What makes a nanobody a better predicted binder for an archaeal PemK/MazF family toxin

The target is a type II toxin-antitoxin system toxin of the PemK/MazF family, from Archaea; the sequence may be one domain of it: MADEPAFERGHVIWHDGLFKTTARPWFVLSDDGHPFHGEEYLVAGVTTTQRPDAIELSETGWVVGGLPEPSYVSPWFVTTLKHADIDQGIGMVTDDLSATVCETVRTYLS
The binder is a nanobody, and the starting design is: QVQLVESGGGLVQPGRSLRLSCAASGYTKPFYLMAWYRQAPGKQRELVASITINGITNYADSVKGRFTISRDNGKNTVYLQMNSLKPEDTAVYYCNVGVGRYWGQGTQVTVSS

This is the structural model for those sequences.
């Protein structure tokens, strides 16, 4: 395969973290409706700290991949990452879990 | 330059076993996710199995209980043990690393009497 595919909503990825933020997993919120899809992504942070309203990435929530520790999406911790700063993909979650994450983020904006 | 070299495909009778291997080179660290996909003639490529660096596995329902994915992190190599093969397992099997980023050329598995 010649071309590298864009990440899609529901992917979980590693951000390099060097000189910018602490390295951590991020959940991809955006899809091909993003004006710079393939170059930039809206993402929510993933941590191992369970907090109220955080969304668990349960074992059954993964289509491919996974994380070794119980992990949670923080839907209030939203930012943009550039494709060039993403180290590797971790996996992809189910559509139901993606919808839950995205809907929760939306509730914090209105 | 990342290179993926698959081996182990072939023609086998139903009920037999094959073991696929894929060695990845040209990356400075182990890939987090390594996977096998397959594509039968006229069909879309589908996930068969994946394994993370920490040993977390996912399997397509059609292969659960028959196929086992494993990896050797020191060799950056992923394996697929395929038992109880059926004619419907006939496909080109592709190694994939980096969650769709790098693909091997594929190895043919044909299951027929």
């Amino acid at each position: 395969m010649a071309d590298e595919p864009a990440f899609e909503r529901g992917h979980v990825i590693w951000h390099d973290g060097l000189f910018k933020t602490t390295a951590r997993p991020w959940f991809v919120l955006s899809d091909d409706g993003h004006p710079f899809h393939g170059e930039e992504y809206l993402v929510a942070g993933v941590t191992t700290t369970q907090r109220p309203d955080a969304i668990e990435l349960s074992e059954t929530g993964w289509v491919v991949g996974g994380l070794p520790e119980p992990s949670y999406v923080s839907p209030w911790f939203v930012t943009t990452l550039k494709h060039a700063d993403i180290d590797q993909g971790i996996g992809m979650v189910t559509d139901d879990l993606s919808a839950t994450v995205c809907e929760t983020v939306r509730t914090y904006l209105s | 330059q990342v290179q993926l070299v698959e081996s182990g495909g072939g023609l086998v009778q139903p009920g037999r076993s094959l073991r696929l291997s894929c060695a990845a080179s040209g990356y400075t660290k182990p890939f987090y996710l390594m996977a096998w996909y397959r594509q039968a003639p006229g069909k879309q490529r589908e996930l068969v199995a994946s394994i993370t660096i920490n040993g977390i596995t996912n399997y397509a329902d059609s292969v659960k209980g028959r196929f086992t994915i494993s990896r050797d992190n020191g060799k950056n190599t992923v394996y697929l043990q395929m038992n109880s093969l059926k004619p419907e397992d006939t496909a080109v099997y592709y190694c994939n690393v980096g969650v769709g980023r790098y693909w091997g050329q594929g190895t043919q598995v044909t299951v027929s009497s």
All structures and effects described here are computed from predicted complexes, judged at the binding interface, and none of them has been measured.

The first mutant carries G100->I, in the binder's CDR3 loop. G100 has no side chain and makes only slight contact with the target's P5. The binder is changed by this replacement, and what follows for binding is a predicted enhancement, so I100 is carried forward in the best design so far. I100 now rests against the target's P5, A6 and F7. Elsewhere, the binder's Y32 gains contact with Q88, and the side chain of R101 adds H-bonds to the backbone of I86 and D87. The likely reason is that a bulky nonpolar side chain covers a nonpolar patch that glycine leaves bare.

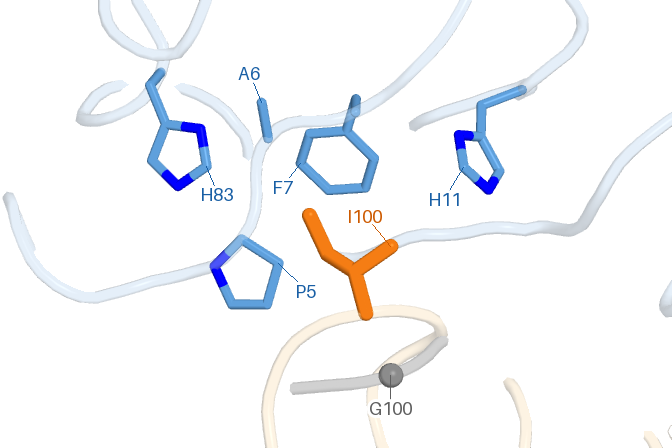
Close-up of G100->I with the target's P5, A6, F7, H11 and H83; the old side chain is gray, the new one orange and the target's residues blue. Dashes in these pictures mark polar contacts in a single prediction; a bond that most other predictions lack is treated as absent in the text.

Next door in CDR3, the second mutant has V99->L. V99 is a medium-sized nonpolar residue that sits against the target's G89. Upon V99->L, the complex with the target is predicted to form about as readily as before, and V99 stays in the best design so far. L99 reaches more of the target, touching H11, G89 and G91, but the surroundings shift. The binder's K29 trades its salt bridge with D87 for one with D16, Y32 loses its H-bond to the backbone of G66 while meeting W14, Y27 gains an H-bond to Q88, and L47 lets go of V64. The gains and losses plausibly cancel.

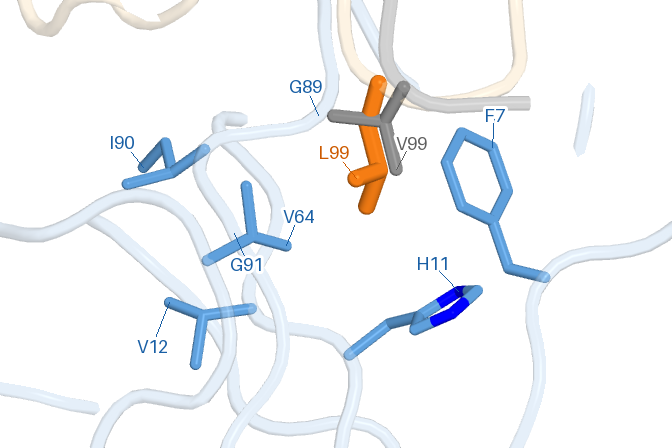
Close-up of V99->L with the target's F7, H11, V12, V64, G89, I90 and G91.

The third mutant moves to CDR2 with N54->L, which swaps a polar side chain for a nonpolar one of similar size. N54 lies against the target's P68. Provided L54 is present, the binder's hold on the target is expected to loosen, so N54 is kept. L54 still rests on P68 and finds nothing new, while Y32 loses its contact with Q88. The contacts don't really explain the drop; one possibility is that a nonpolar side chain gains too little here to make up for the lost polar group.

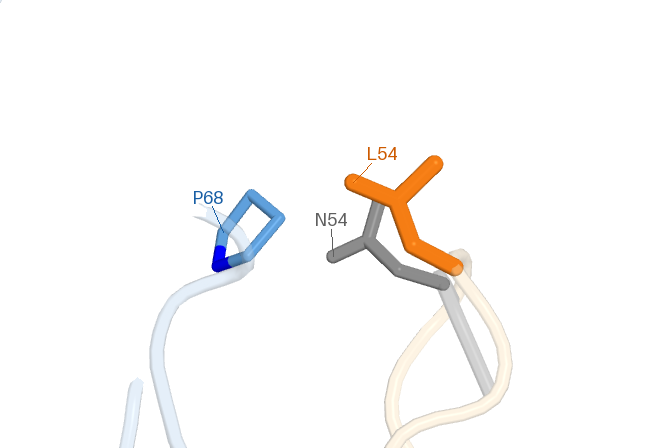
Close-up of N54->L with the target's P68.

Back in CDR3, the fourth mutant has R101->N. R101 is busy: it lies against the target's E4, forms a salt bridge with it, and H-bonds to the backbone of I86 and D87. N is shorter and uncharged. The binder is changed by R101->N, and what follows for binding is, by prediction, no net effect; R101 stays. N101 has only a slight contact with P5, and I100 loses A6. In partial exchange, Y27 H-bonds to D87, both to its side chain and to its backbone, and K29 forms a salt bridge with D16. These new polar contacts may offset what the arginine gave up.

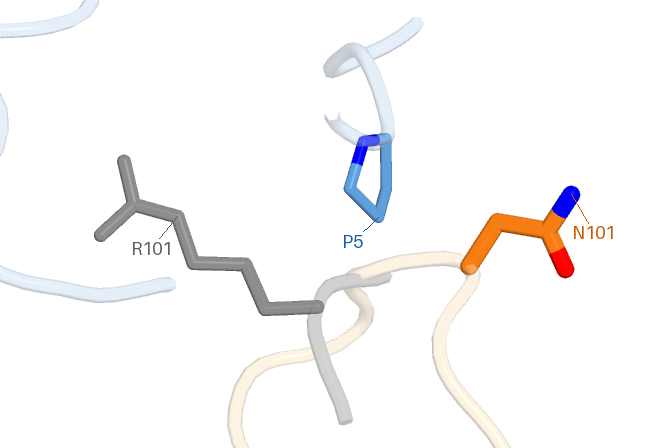
Close-up of R101->N with the target's P5, the old binder laid onto the new pose.

The fifth mutant has L33->M in CDR1. L33 is a nonpolar residue set against the target's V64 and G65, and M is also nonpolar but longer and more flexible. Upon L33->M, the complex is predicted to form less readily, so L33 remains in the best design so far. M33 keeps V64 but loses G65. Y32 also drops Q88, and the binder's K29 ends up near the target's K20, where two positive charges repel. The poorer fit and that repulsion may both contribute, and this mutant can't separate them.

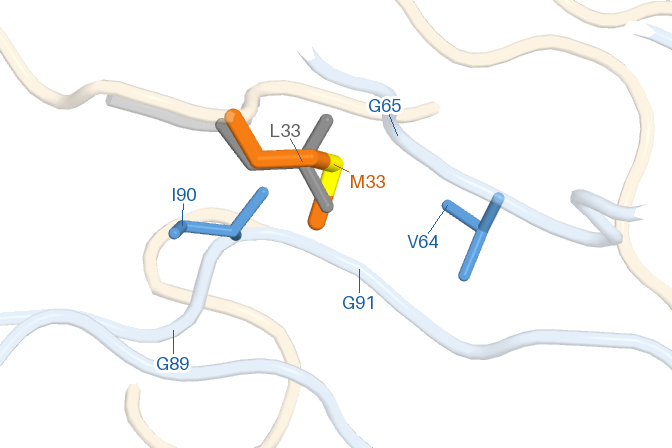
Close-up of L33->M with the target's V64, G65, G89, I90 and G91.

Also in CDR1, the sixth mutant has Y27->H, exchanging a large aromatic ring for a smaller, more polar one. Y27 makes only slight contact with the target's D87 and Q88. Provided H27 is present, the binder's hold on the target is predicted to stay as it is, and Y27 is retained. H27 has no steady contact with the target at all. Since little was touching there to begin with, little is likely to be lost.

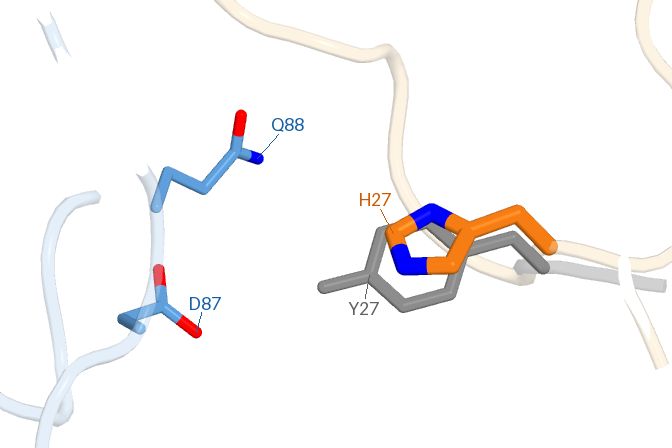
Close-up of Y27->H with the target's D87 and Q88.

The seventh mutant returns to CDR2 with T52->I. T52 is small and partly polar, and it sits against the target's G65. The binder is changed by T52->I, and what follows for binding is a predicted impairment; T52 stays. Taken alone, I52 looks like a gain, since it touches G65, G66 and L67, and Y27 also picks up Q88. But N54 loses P68, and I56 loses both G66 and L67. The bulkier side chain probably takes over surface that its neighbours were already covering.

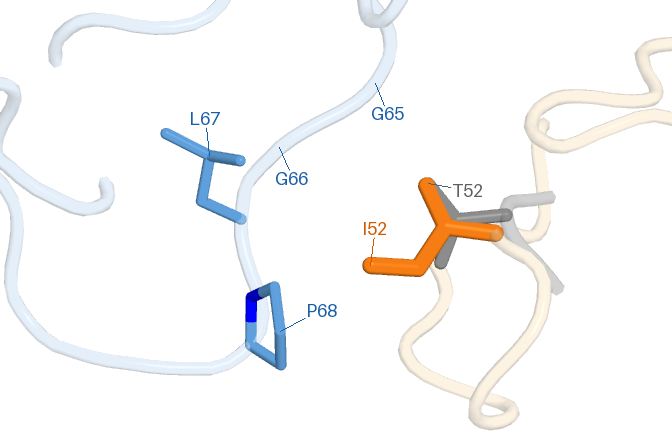
Close-up of T52->I with the target's G65, G66, L67 and P68.

The eighth mutant has S50->D, at the start of CDR2. The side chain of S50 H-bonds to the backbone of the target's G65, and D is larger and negatively charged. Upon S50->D, the complex is predicted to form about as readily as before, so S50 is kept. D50 holds on to the H-bond with G65 and adds contact with V64, but the binder's L47 and N58 both lose V64. That looks like an even trade, with one residue's contact replacing another's.

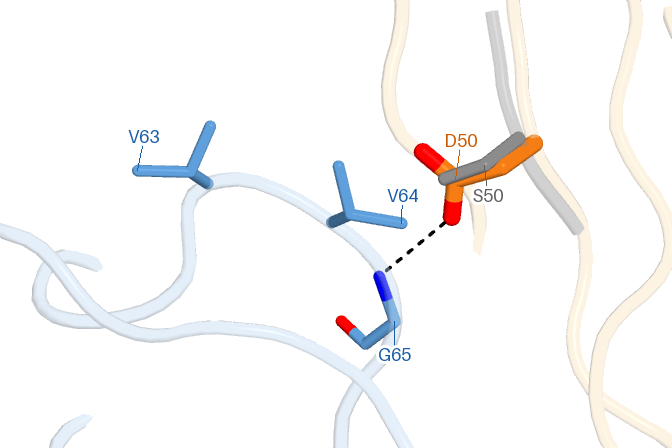
Close-up of S50->D with the target's V63, V64 and G65.

Position 101 comes up again in the ninth mutant, this time as R101->I. The arginine's salt bridge with the target's E4 and its H-bonds to the backbone of I86 and D87 are at stake, and I is nonpolar. Provided I101 is present, the binder's hold on the target is expected to loosen; R101 stays in the best design so far. I101 lies against F7, I86 and Q88. K29 swaps D87 for D16, Y32 loses its H-bond to the backbone of G66 but meets W14, L47 loses V64, and Y27 gains an H-bond to Q88. The contacts don't settle the cause: N101 also gives up the salt bridge without a predicted penalty, and L99 brings much the same shifts elsewhere at no predicted cost.

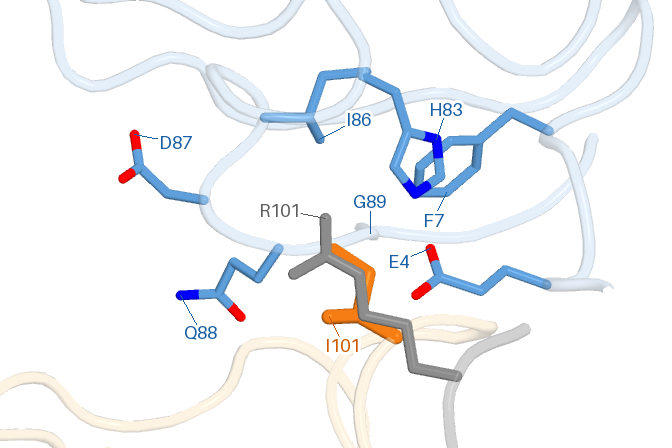
Close-up of R101->I with the target's E4, F7, H83, I86, D87, Q88 and G89.

The tenth mutant has N58->G in CDR2, which removes a whole side chain. N58 touches the target's V64 and H-bonds to the backbone of G65. The binder is changed by N58->G, and what follows for binding is no net effect, as far as the prediction can tell; N58 remains. G58 has no steady contact with the target, and S50 loses its own H-bond to the backbone of G65. Nothing gained in the contacts explains why these losses cost so little. N58 may simply contribute less than its contacts suggest.

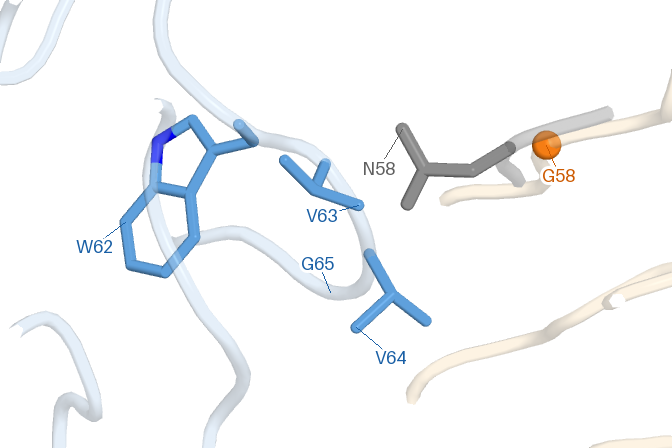
Close-up of N58->G with the target's W62, V63, V64 and G65.

In CDR3, the eleventh mutant has G98->T. G98 only grazes the target's G89, and T brings a small side chain with a polar group. Upon G98->T, the complex is predicted to form about as readily as before, so G98 is kept. T98 now rests against Q88, Y27 gains an H-bond to D87, and V99 reaches H11, while Y32 loses Q88. In effect, T98 may be taking over a contact that Y32 already supplied.

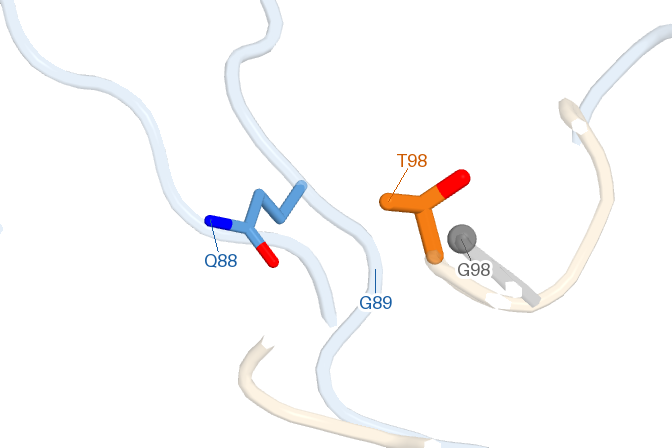
Close-up of G98->T with the target's Q88 and G89.

The twelfth mutant has F31->V in CDR1, a smaller nonpolar side chain in place of a large aromatic one. F31 makes only slight contact with the target's Q88. Provided V31 is present, the binder's hold on the target is predicted to stay unchanged, and F31 remains. V31 makes the same slight contact. L47 gains V63 and V99 gains H11, while Y32 loses Q88. This side chain seems to do little at the interface, so its size probably matters little.

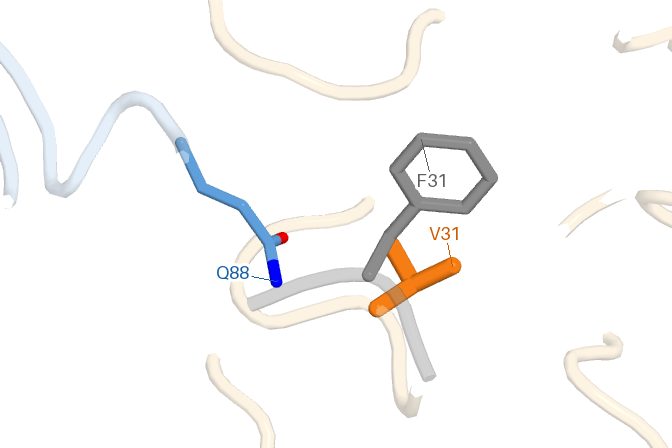
Close-up of F31->V with the target's Q88.

The thirteenth mutant revisits position 98 with G98->D, a side chain that is polar and negatively charged. As before, G98 has only slight contact with the target's G89. The binder is changed by G98->D, and what follows for binding is a predicted enhancement, so D98 joins I100 in the best design so far. D98 lies against Q88 and its side chain H-bonds to the backbone of G89. V99 gains I90, and Y32 loses Q88. T98 also touches Q88 but lacks the H-bond to G89, so that bond is the likelier source of the gain.

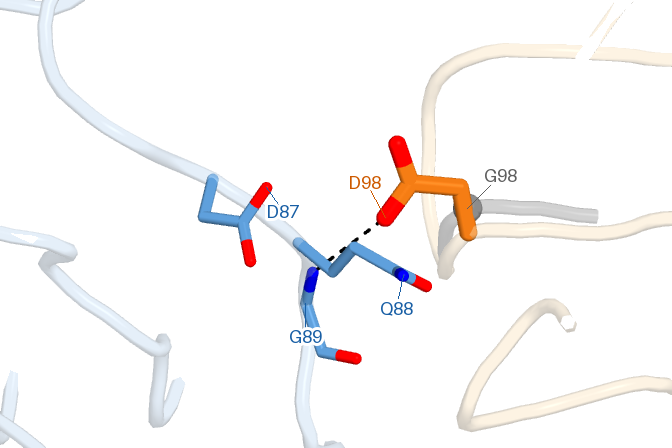
Close-up of G98->D with the target's D87, Q88 and G89.

With D98 in place, the fourteenth mutant has I100->G, which restores the original glycine. I100 covers the target's P5, A6 and F7. Upon I100->G, the complex is predicted to form less readily, so I100 is kept. G100 has only slight contact with P5, and R101 loses its H-bond to the backbone of I86, although V99 gains H11 and G91. The likely reason mirrors the first mutant: the nonpolar patch is uncovered again.

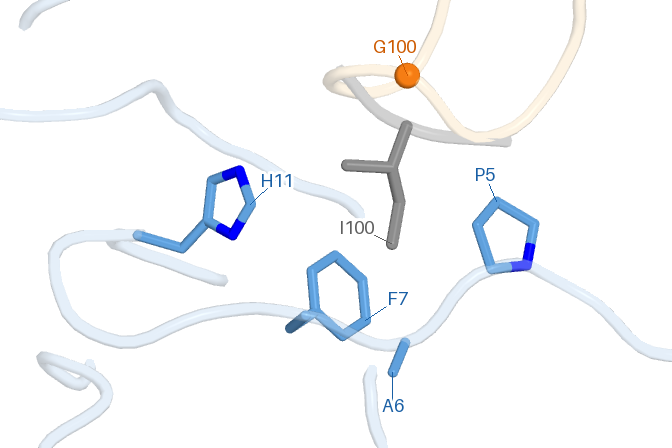
Close-up of I100->G with the target's P5, A6, F7 and H11.

The fifteenth mutant has Y32->F in CDR1, which keeps the aromatic ring and removes only the hydroxyl. Y32 H-bonds through its side chain to the backbone of the target's G66, H-bonds through its own backbone to Q88, and rests against I90. Provided F32 is present, the binder's hold on the target is expected to loosen, so Y32 stays. F32 keeps the backbone H-bond to Q88 and the contact with I90. Only the bond to G66 is gone, and its loss is the likely cause.

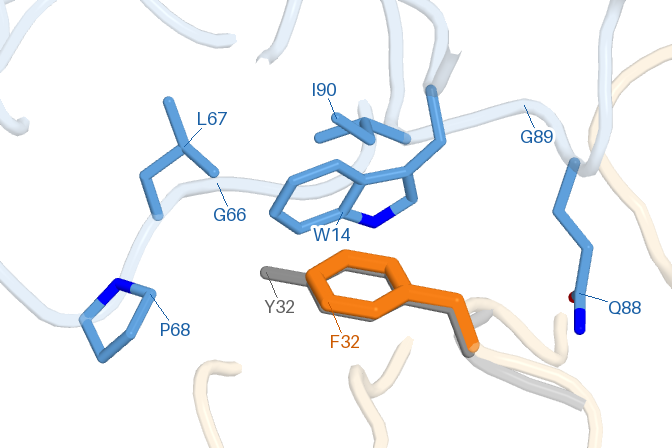
Close-up of Y32->F with the target's W14, G66, L67, P68, Q88, G89 and I90.

F31->V returns in the sixteenth mutant, now alongside D98. F31 again makes only slight contact with the target's Q88. The binder is changed by F31->V, and what follows for binding is once more predicted to be no net effect; F31 is kept. V31 touches Q88 just as lightly, and no other contact changes. A side chain this little engaged probably has little to lose.

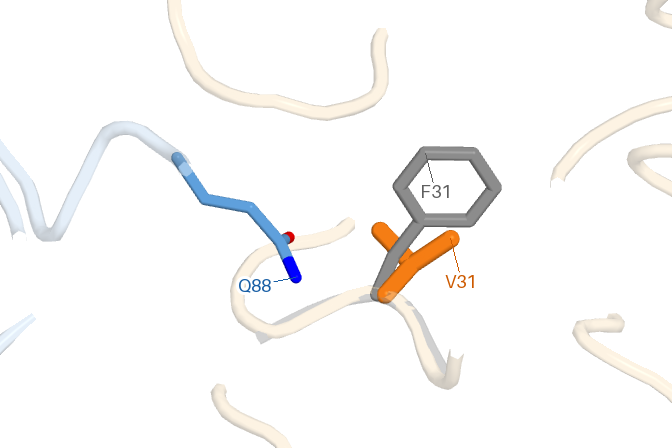
Close-up of F31->V, made alongside D98, with the target's Q88.

The seventeenth mutant likewise repeats N54->L with D98 present. N54 still sits against the target's P68. Upon N54->L, the complex is predicted to form less readily, and N54 stays. L54 rests on P68 just as the asparagine does, and nothing else changes, so the contacts again don't explain the result. A polar side chain may suit this spot better for reasons they don't show.

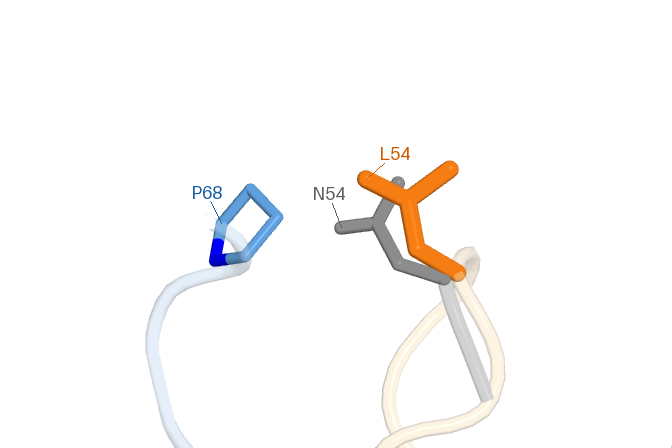
Close-up of N54->L, made alongside D98, with the target's P68.

The eighteenth mutant has I100->N, which puts a polar side chain where I100 covers the target's P5, A6 and F7. Provided N100 is present, the binder's hold on the target is expected to loosen, so I100 stays. N100 makes only slight contact with P5 and H11. V99 gains H11, but R101 loses its H-bond to the backbone of I86. A polar side chain is probably a poor match for this nonpolar patch.

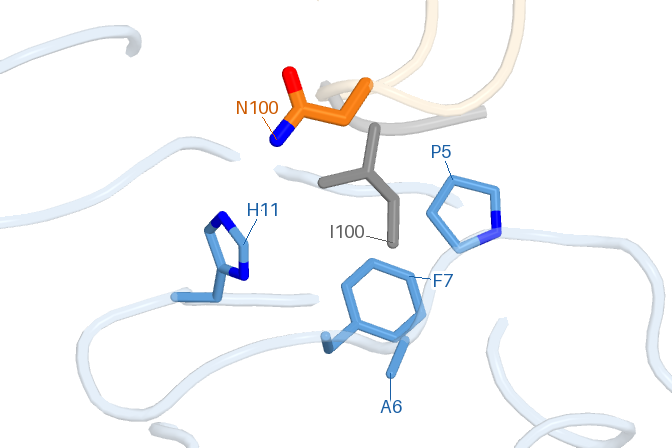
Close-up of I100->N with the target's P5, A6, F7 and H11.

The overall best is therefore the starting design with G98->D/G100->I, and it is predicted to bind far better than the start: QVQLVESGGGLVQPGRSLRLSCAASGYTKPFYLMAWYRQAPGKQRELVASITINGITNYADSVKGRFTISRDNGKNTVYLQMNSLKPEDTAVYYCNVDVIRYWGQGTQVTVSS

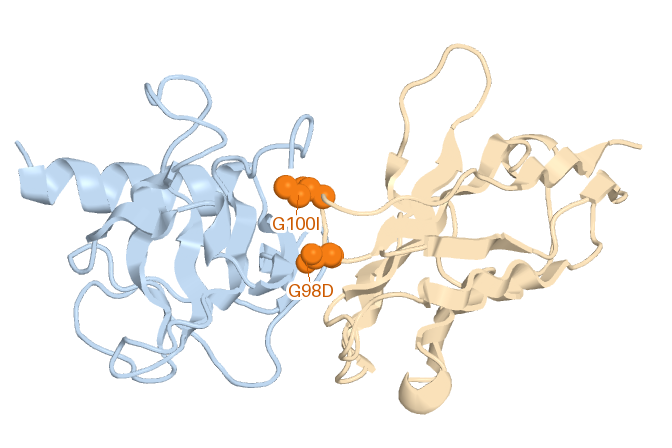
The whole final complex, with the target pale blue, the binder pale orange and the side chains that differ from the start shown as orange spheres.

So what does this target want from a binder? The predictions favor a nonpolar, bulky residue at position 100, to cover the target's P5, A6 and F7; both glycine and asparagine are predicted to do worse there. At 98 they favor aspartate, which can H-bond to the backbone of G89. Threonine, which only touches Q88, brings no predicted gain.

In CDR1, the predictions favor keeping the tyrosine at 32, because its hydroxyl appears to matter, and the leucine at 33, against V64 and G65. In CDR2, they favor keeping threonine at 52, since a larger side chain there seems to crowd out its neighbours, and asparagine at 54, where leucine loses out twice for reasons the contacts leave open.

Position 101 calls for more caution. Arginine forms a salt bridge with E4, and isoleucine is predicted to be worse, but asparagine comes out level, so the salt bridge doesn't look essential. Positions 27, 31, 50, 58 and 99 are predicted to tolerate the replacements tried, which makes them reasonable places to vary for other reasons.

What to avoid, going by the predictions, is a polar or missing side chain facing the P5, A6 and F7 patch, a nonpolar one at 54 or 101, and extra bulk at 52. It also pays to look beyond the contacts of the new residue itself, since I52 gains several of its own and the binder is still predicted to bind less well.